The binder, an antibody Fv, covers a mixed surface of helices, strands and loops on a DUF5659 domain-containing protein from Streptococcus. Aromatic and aliphatic side chains lie among charged ones of both signs.

Target sequence: MTKEELLAFLESNRSKLKYYTVYLNQKALEQFAIGYFLDSKSNKFLVYEVTERQSLIEIAFFKNEEEAIEEVYDIVKYRCRI

Starting design: VH: EVQLVESGGGLVKPGGSLKLSCTASGFTFSSYWMSWVRQTPEKRLEWVAFINQDGDTKYYPDTVKGRFTISRDNAENTLYLQMSSLKSEDTAIYYCARLGFSSMDYWGLGTTLTVSS VL: DIQMTQSPSSLSASLGGRVTITCKASQDVRRFLAWYQHKPGKGPRLLIHYAKVLQPGIPSRFSGSGSGRDYSFSISNLEPEDVATYYCLQYYDGDSFGAGTKLELK

Predicted structure:
């Protein structure tokens, strides 16, 4: 899945995201964020979520950005029941 | 601190009805999907219902569809389960649970429903 | 429907020891797998989500691993408070619990 395909999916389902915000290749500490970014320590793409209390939870690390994109897609699909 | 408190359980005859309540505190209730999960006498856990943040989407397994209705009142921080046409198989401890990103992350202590003649 | 086969159904282990519980899914659940602790008179407690991510406040002697269809949960350095029933849950497609594992100390 490409970055553009994920963006199209998110736009098509915007009303179902409710309070979730999705960040692509960006670290955000906003409550209810889901996203991925290139982690400089591991040199891998980290998929993360942020709790209501703004704690960052590390979900998974991937070598390739495409893998991280697919993981974010799966998380959003499950959490929003799409 | 997150708290979920169930109430309204009891003893009901087959074919009867009962409404469960769950009062939430310590978090922004309207921001979360909520769920009911039950534990049978055999100690099996079974999902019973899901409801989204503003209550416009609800899911049920086939075993309860048409007999149970999940609802919420965000102004009162309260989740409900209206149960009708109760069967002996519905005998269980019913838990209210918050559905976060990470699965059902906080649960109440449960309220017991017994369906017996 | 995704079926979860949890084993063993019960186990007995010594204080300070280590136990391992497994769950096998009927299909790939992509690590959308959680582990719960349940004690009588209390609600289930989430220990681990996404197969291996520890919930805040859960001791590191609890651990999870696995991928695809095969998942494992371990408790090291067993303590008396670990006496409970443990459940896996897949949340990839619908929600399906394992049958549970009752842990007792010798």
């Amino acid at each position: 899945m490409t970055k553009e395909e994920l963006l199209a999916f998110l736009e098509s389902n915007r009303s179902k995201l409710k309070y979730y915000t999705v960040y692509l290749n960006q670290k955000a500490l906003e409550q209810f964020a889901i996203g991925y970014f290139l982690d400089s320590k591991s040199n891998k793409f980290l998929v993360y979520e942020v709790t209501e209390r703004q704690s960052l939870i590390e979900i998974a690390f991937f070598k390739n950005e495409e893998e991280a994109i697919e993981e974010v897609y799966d998380i959003v699909k499950y959490r929003c029941r799409i | 601190e997150v708290q979920l408190v169930e109430s309204g359980g009891g003893l009901v005859k087959p074919g009867g009805s009962l409404k469960l309540s769950c009062t939430a505190s310590g978090f922004t209730f309207s921001s979360y999907w909520m769920s009911w999960v039950r534990q049978t006498p055999e100690k099996r856990l079974e999902w019973v219902a899901f409801i989204n943040q503003d209550g416009d989407t609800k899911y049920y397994p086939d075993t309860v569809k048409g007999r149970f209705t999940i609802s919420r009142d965000n102004a009162e921080n309260t989740l409900y389960l209206q149960m009708s046409s109760l069967k002996s198989e519905d005998t269980a401890i019913y838990y209210c649970a918050r559905l976060g990103f990470s699965s059902m992350d906080y649960w109440g202590l449960g309220t017991t429903l017994t369906v017996s003649s | 429907d995704i079926q979860m086969t949890q084993s063993p159904s019960s186990l007995s282990a010594s204080l300070g020891g280590r136990v391992t519980i497994t769950c096998k899914a009927s299909q790939d659940v992509r690590r959308f797998l959680a582990w719960y602790q349940h004690k009588p008179g209390k609600g289930p407690r989430l220990l681990i989500h996404y197969a291996k991510v520890l919930q805040p406040g859960i001791p590191s002697r609890f651990s999870g691993s696995g991928s695809g269809r095969d998942y494992s949960f371990s408790i090291s350095n067993l303590e008396p408070e670990d006496v409970a029933t443990y459940y896996c849950l897949q949340y990839y497609d619908g929600d399906s619990f394992g049958a549970g594992t009752k842990l007792e100390l010798k």

Structures and outcomes alike are computed, so read every effect on binding as a prediction. Heavy-chain residues carry the prefix H:, light-chain residues carry L:, and unprefixed residues belong to the target. Numbering runs sequentially along each chain rather than following an antibody scheme. In each round, a script edits the best design so far, the incumbent.

## Round 1: H:Y59W

For the H:Y59W variant, we'd expect binding to be far weaker than the incumbent's. In CDR-H2, H:Tyr59 rests against Arg81 and hydrogen-bonds to its backbone. With tryptophan, the complex cannot be modelled reliably. The larger ring, which lacks the hydroxyl, may fit poorly here. The tyrosine stays.

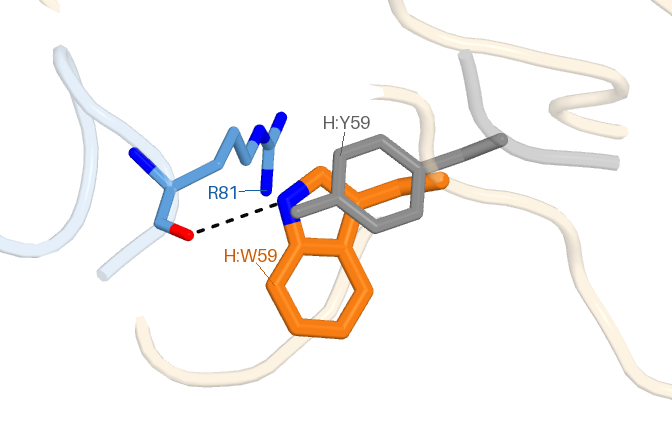
H:Y59W beside Arg81, with the old side chain in gray, the new one in orange and target residues in blue. In every panel, a dashed line is a polar contact in that particular model; the text follows the consensus of the predictions, so the two can differ.

## Round 2: H:F101E

H:F101E is likely a major setback. H:Phe101, in CDR-H3, nestles among Tyr20, Phe32, Glu49 and Arg79, and its backbone hydrogen-bonds to Arg79. The glutamate variant has no dependable binding geometry. Presumably a carboxylate is costly to bury among aromatic rings and beside Glu49, even with an arginine nearby. The edit is dropped.

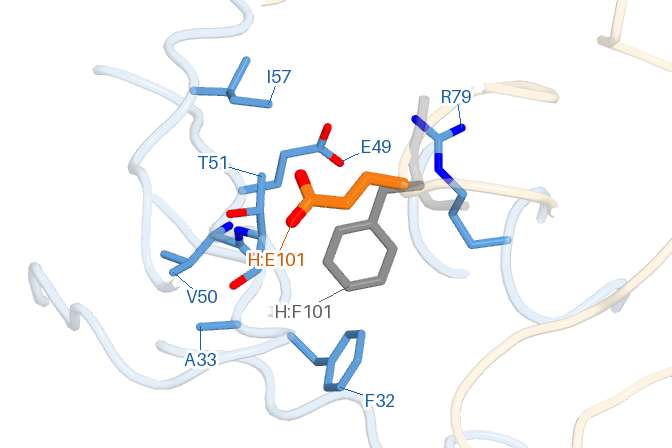
H:F101E laid onto the earlier design's pose, with Phe32, Glu49, Val50 and Arg79 among the target residues drawn.

## Round 3: H:T57D

The predicted effect of H:T57D on binding, judged against the incumbent, is a large improvement. H:Thr57 in CDR-H2 has no lasting contact with the target, whereas aspartate forms a salt bridge with the helical Lys16. H:Asp54 and H:Asp56 already pair with Lys18, so the edit extends an acidic patch along a basic stretch of the target. This variant becomes the incumbent.

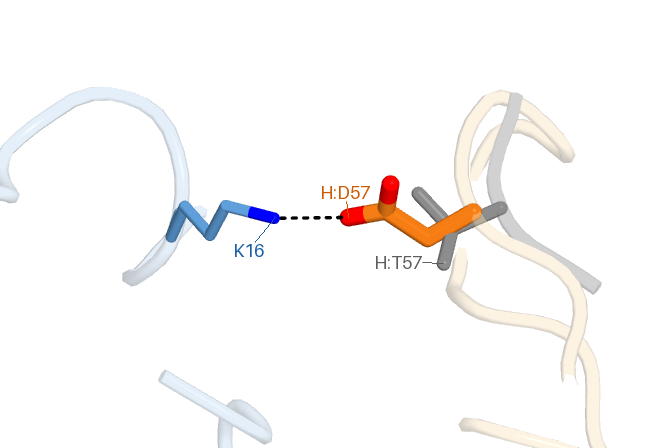
H:T57D shown with Lys16.

## Round 4: H:L99I/L:R30K

There is reason to expect that H:L99I/L:R30K makes binding stronger. In CDR-H3, H:Leu99 leans against Arg79, while the isoleucine hydrogen-bonds to it through the backbone. In CDR-L1, lysine preserves the salt bridge that L:Arg30 makes with Asp74. The branched isoleucine may subtly reposition its loop, but we cannot credit either edit separately. Both are carried forward.

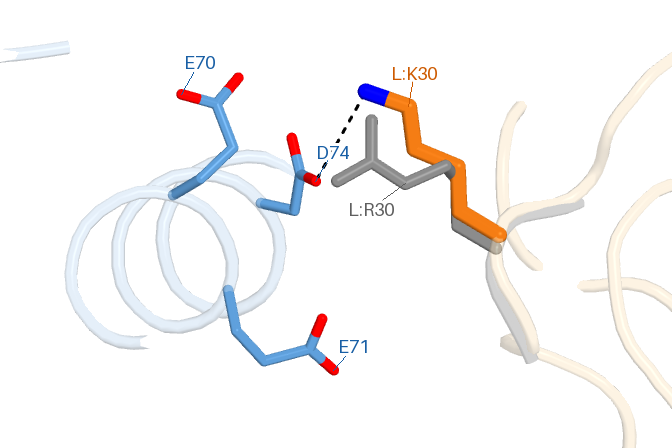
L:R30K shown with Glu70, Glu71 and Asp74.

## Round 5: H:N52S

With H:N52S, we'd expect much weaker binding than the incumbent offers. Asparagine and serine at this CDR-H2 position both just graze Lys18, so direct contacts explain little. Elsewhere, H:Asp56 loses its salt bridge to Lys18, while L:Tyr50 gains a hydrogen bond to Arg79. One possibility is that asparagine holds the acidic loop in shape. It is retained.

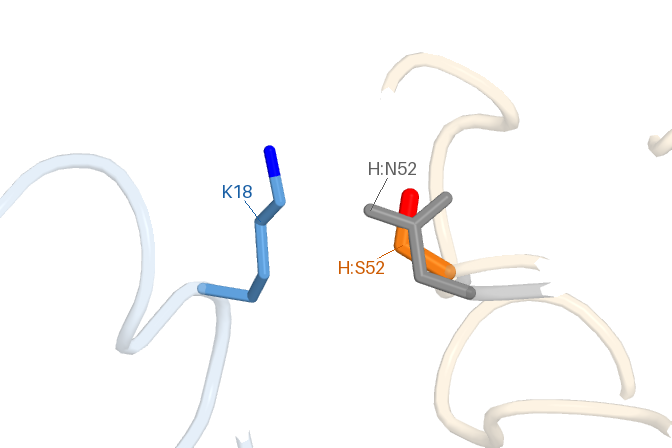
H:N52S shown with Lys18.

## Round 6: H:S31K

H:S31K is likely an improvement. H:Ser31 in CDR-H1 sits against Tyr19 and Phe32. Lysine keeps these contacts and adds a hydrogen bond to Gln31. Its long hydrocarbon stem can lie along aromatic rings while its amino group reaches a polar partner, which plausibly explains the gain. The lysine joins the incumbent.

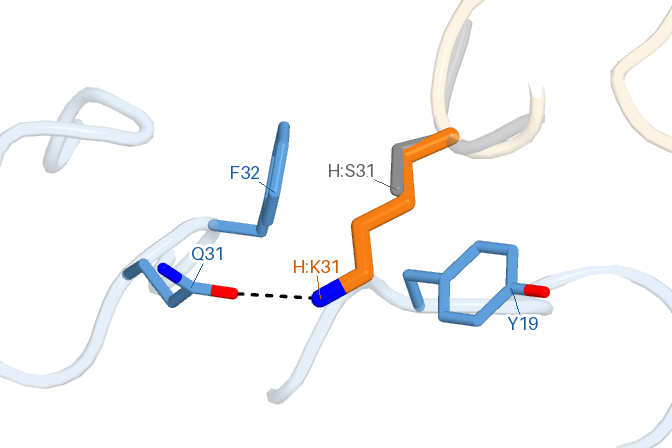
H:S31K shown with Tyr19, Gln31 and Phe32.

## Round 7: H:F50G

Judged against the incumbent, the modelled effect of H:F50G on binding is roughly neutral. H:Phe50 in CDR-H2 lies against Arg81, and glycine gives up that contact. The ring appears dispensable, perhaps because H:Trp33 and H:Tyr59 also flank Arg81. With nothing gained, the incumbent stands.

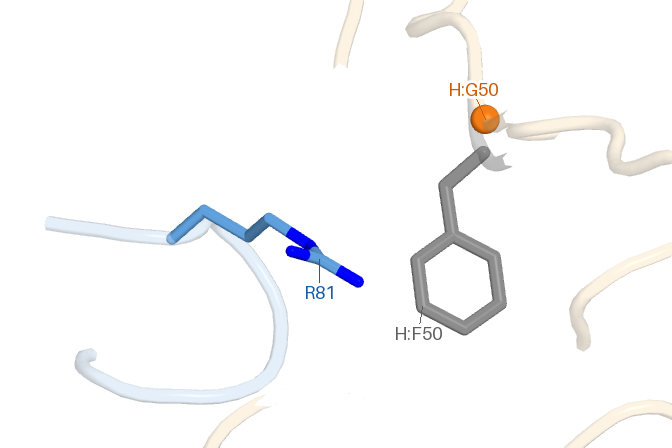
H:F50G shown with Arg81.

## Round 8: H:D57K

There is reason to expect that H:D57K weakens binding greatly. The salt bridge from H:Asp57 to Lys16 disappears, and the new lysine finds no stable partner, probably because it faces a like charge. Aspartate now outperforms both a neutral and a basic residue at this CDR-H2 position, which suggests that negative charge is what counts. It stays.

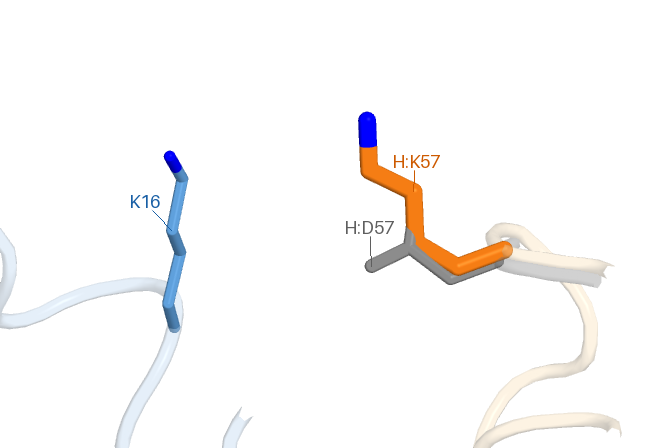
H:D57K shown with Lys16.

## Round 9: L:F32A

For the L:F32A variant, we'd expect binding to fall far below the incumbent's. L:Phe32 in CDR-L1 covers Asp74, Ile75 and Tyr78 along a target helix. With alanine, the model cannot place the binder with confidence. A methyl group probably leaves too much of this largely nonpolar patch uncovered. The edit is discarded.

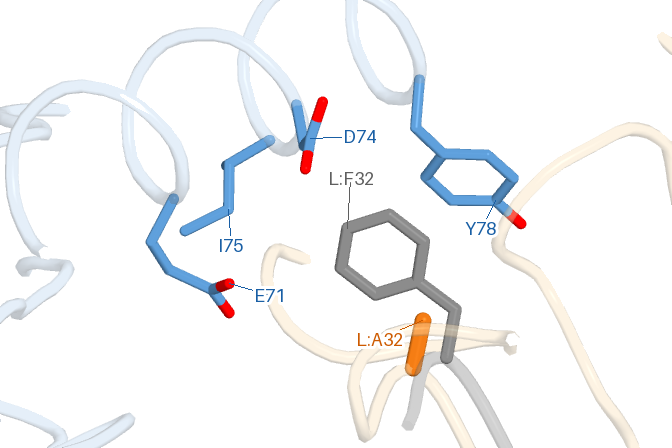
L:F32A shown with Glu71, Asp74, Ile75 and Tyr78.

## Round 10: H:G100M/L:F32H

H:G100M/L:F32H is likely a wash. In the incumbent, the backbone of H:Gly100 in CDR-H3 hydrogen-bonds to Arg79. Methionine loses this bond and only brushes Phe32, Val50 and Thr51, while H:Phe101 loses touch with Phe32. On the light chain, histidine keeps the contact with Asp74 but not those with Ile75 and Tyr78.

These losses do not explain the even result. A ring at L:32 may suffice where alanine does not, although the paired edits could mask each other. Neither is kept.

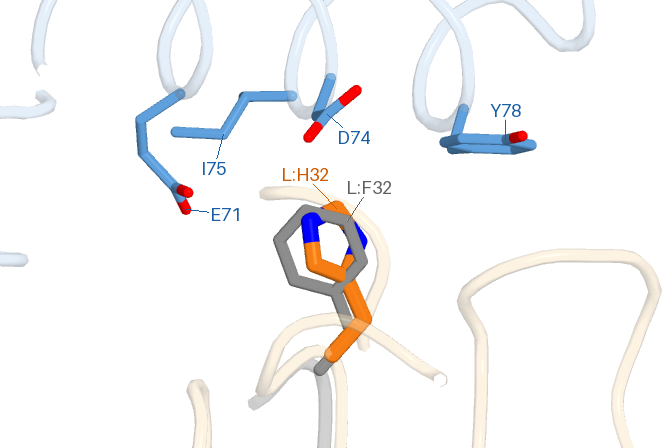
L:F32H shown with Glu71, Asp74, Ile75 and Tyr78.

## Round 11: H:S102W

The computed effect of H:S102W on binding, relative to the incumbent, is a reduction. H:Ser102 in CDR-H3 makes only glancing contact with Glu49 and Arg79. Tryptophan reaches the strand residues Ile57 and Ile59, but the backbone hydrogen bond from H:Gly100 to Arg79 is lost. The bulky ring may displace the loop, costing more than the new hydrophobic contact returns. Serine remains.

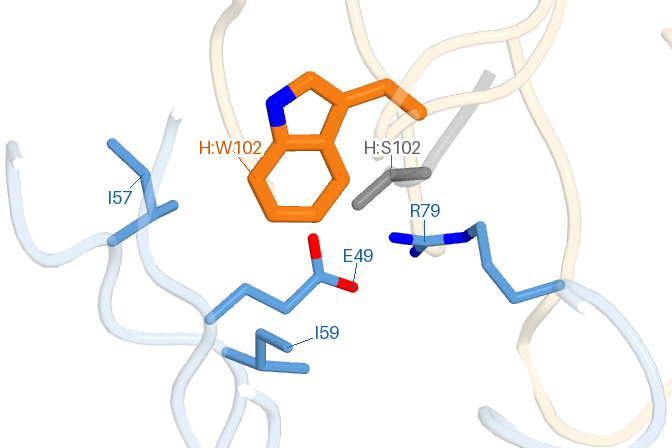
H:S102W shown with Glu49, Ile57, Ile59 and Arg79.

## Round 12: H:T28H/L:V53A

There is reason to expect that H:T28H/L:V53A makes binding weaker. H:Thr28 in CDR-H1 hydrogen-bonds to Glu52 through both backbone and side chain. Histidine preserves this bonding and also presses against Glu52. In CDR-L2, L:Val53 skims Ile57, Glu58 and Ile59, and alanine no longer reaches Ile57. Such small changes do not clearly account for the decline or show which edit causes it. Both are dropped.

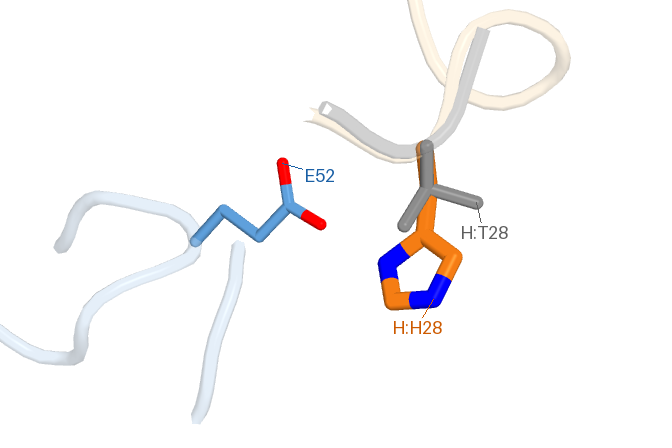
H:T28H shown with Glu52.

## Round 13: H:Y32R

For H:Y32R, we'd expect far weaker binding than the incumbent's. H:Tyr32 in CDR-H1 lies against Phe32 and Glu52 and hydrogen-bonds to the latter. Arginine could in principle pair with that glutamate, yet no trustworthy complex emerges. The site seems to need tyrosine's combination of a flat ring and a well-placed hydroxyl. The incumbent is unchanged.

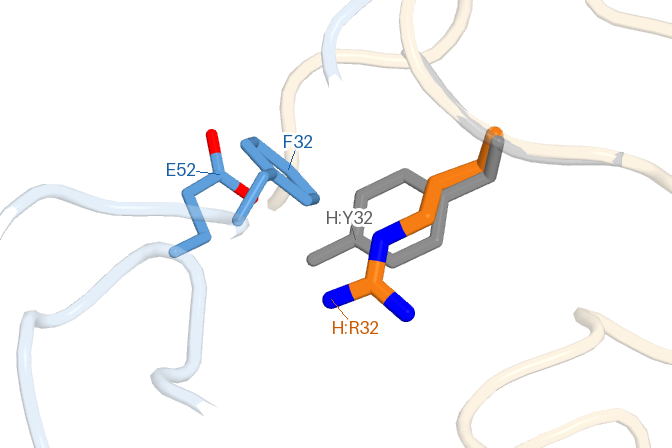
H:Y32R laid onto the earlier design's pose, with Phe32 and Glu52.

## Round 14: L:Y50P

L:Y50P is likely a severe setback. Proline, like the tyrosine it replaces in CDR-L2, touches Ile59. Elsewhere, L:Asp93 comes against Tyr78, and H:Gly100 loses its backbone hydrogen bond to Arg79. Proline's smaller ring and constrained backbone may shift how the Fv sits on the target. Tyrosine is kept.

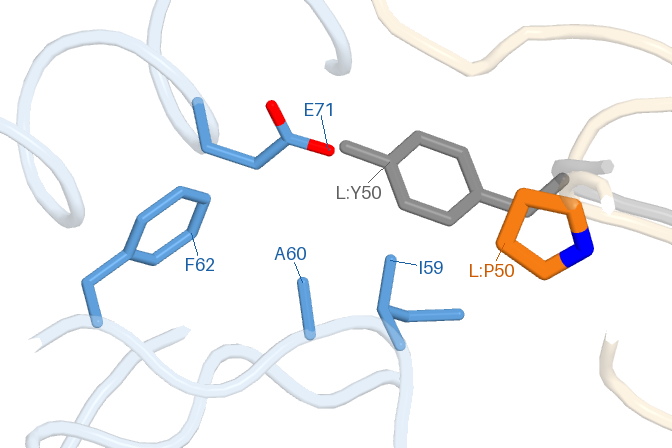
L:Y50P shown with Ile59, Ala60, Phe62 and Glu71.

## Round 15: H:K31D

The expected effect of H:K31D on binding, against the incumbent, is a large reduction. H:Lys31 contacts Tyr19 and Phe32 and hydrogen-bonds to Gln31, whereas the aspartate variant yields no reliable arrangement. Serine is also short yet tolerated here, so lost length alone is an unlikely cause. A negative charge against the aromatic rings is more plausible. Lysine stays.

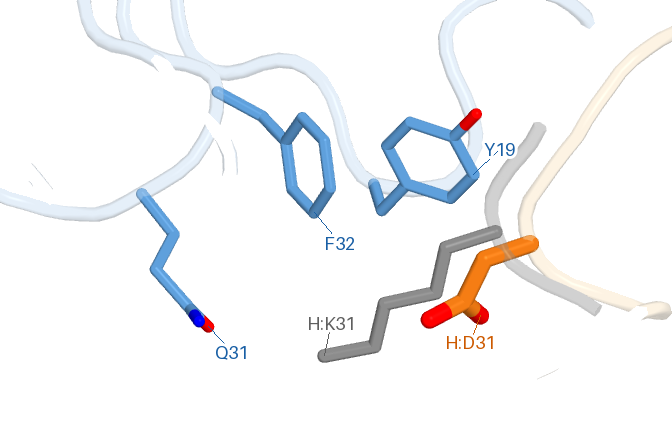
H:K31D shown with Tyr19, Gln31 and Phe32.

## Round 16: L:G94D

There is reason to expect that L:G94D leaves binding about the same. L:Gly94 in CDR-L3 hardly reaches Arg81, while aspartate forms a salt bridge with it. L:Arg31 also gains a salt bridge to Glu71. The cost of shedding water from these charges, or of losing glycine's flexibility, may offset the new pairs. The edit is not adopted.

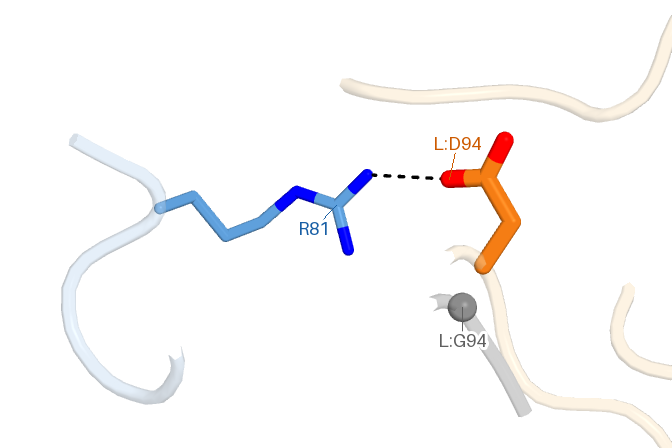
L:G94D shown with Arg81.

## What the target wants

The best design is the incumbent from round 6, carrying H:S31K/H:T57D/H:L99I/L:R30K. Its interface is modelled with confidence, and it is predicted to bind far better than the starting design.

Final design: VH: EVQLVESGGGLVKPGGSLKLSCTASGFTFSKYWMSWVRQTPEKRLEWVAFINQDGDDKYYPDTVKGRFTISRDNAENTLYLQMSSLKSEDTAIYYCARIGFSSMDYWGLGTTLTVSS VL: DIQMTQSPSSLSASLGGRVTITCKASQDVKRFLAWYQHKPGKGPRLLIHYAKVLQPGIPSRFSGSGSGRDYSFSISNLEPEDVATYYCLQYYDGDSFGAGTKLELK

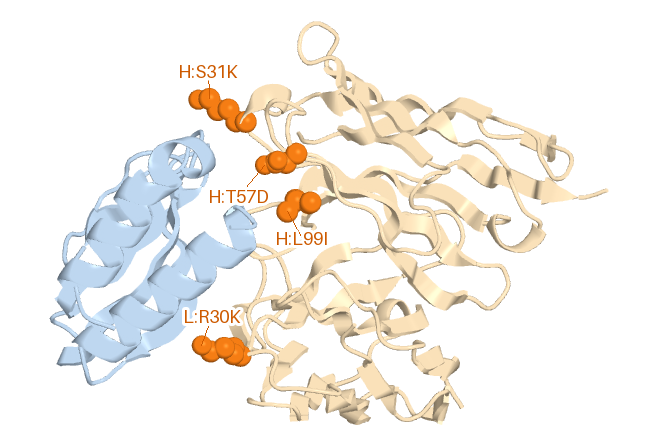
The whole final complex, with the target in pale blue, the binder in pale orange and side chains that differ from the start as orange spheres.

The predictions favor an aromatic framework of contacts: H:Phe101 among Tyr20, Phe32, Glu49 and Val50, H:Tyr32 against Phe32 and Glu52, H:Tyr59 beside Arg81, and L:Tyr50 against Ile59. They also favor a ring at L:32, against the helix bearing Asp74, Ile75 and Tyr78. H:Phe50, by contrast, appears optional.

Around these rings, they favor well-placed charges. Aspartate at H:57 meets Lys16, alongside the aspartates at H:54 and H:56 that meet Lys18, with H:Asn52 possibly supporting their loop. Lysine at H:31 spans Tyr19, Phe32 and Gln31. Lysine at L:30, facing Asp74, is favored together with isoleucine at H:99.

The predictions argue against acids at H:31 and H:101, lysine at H:57, arginine at H:32, serine at H:52, tryptophan at H:59 or H:102, alanine at L:32 and proline at L:50. An added contact, even a salt bridge, need not improve predicted binding, and it is most promising when it suits the local chemistry and leaves its neighbors undisturbed.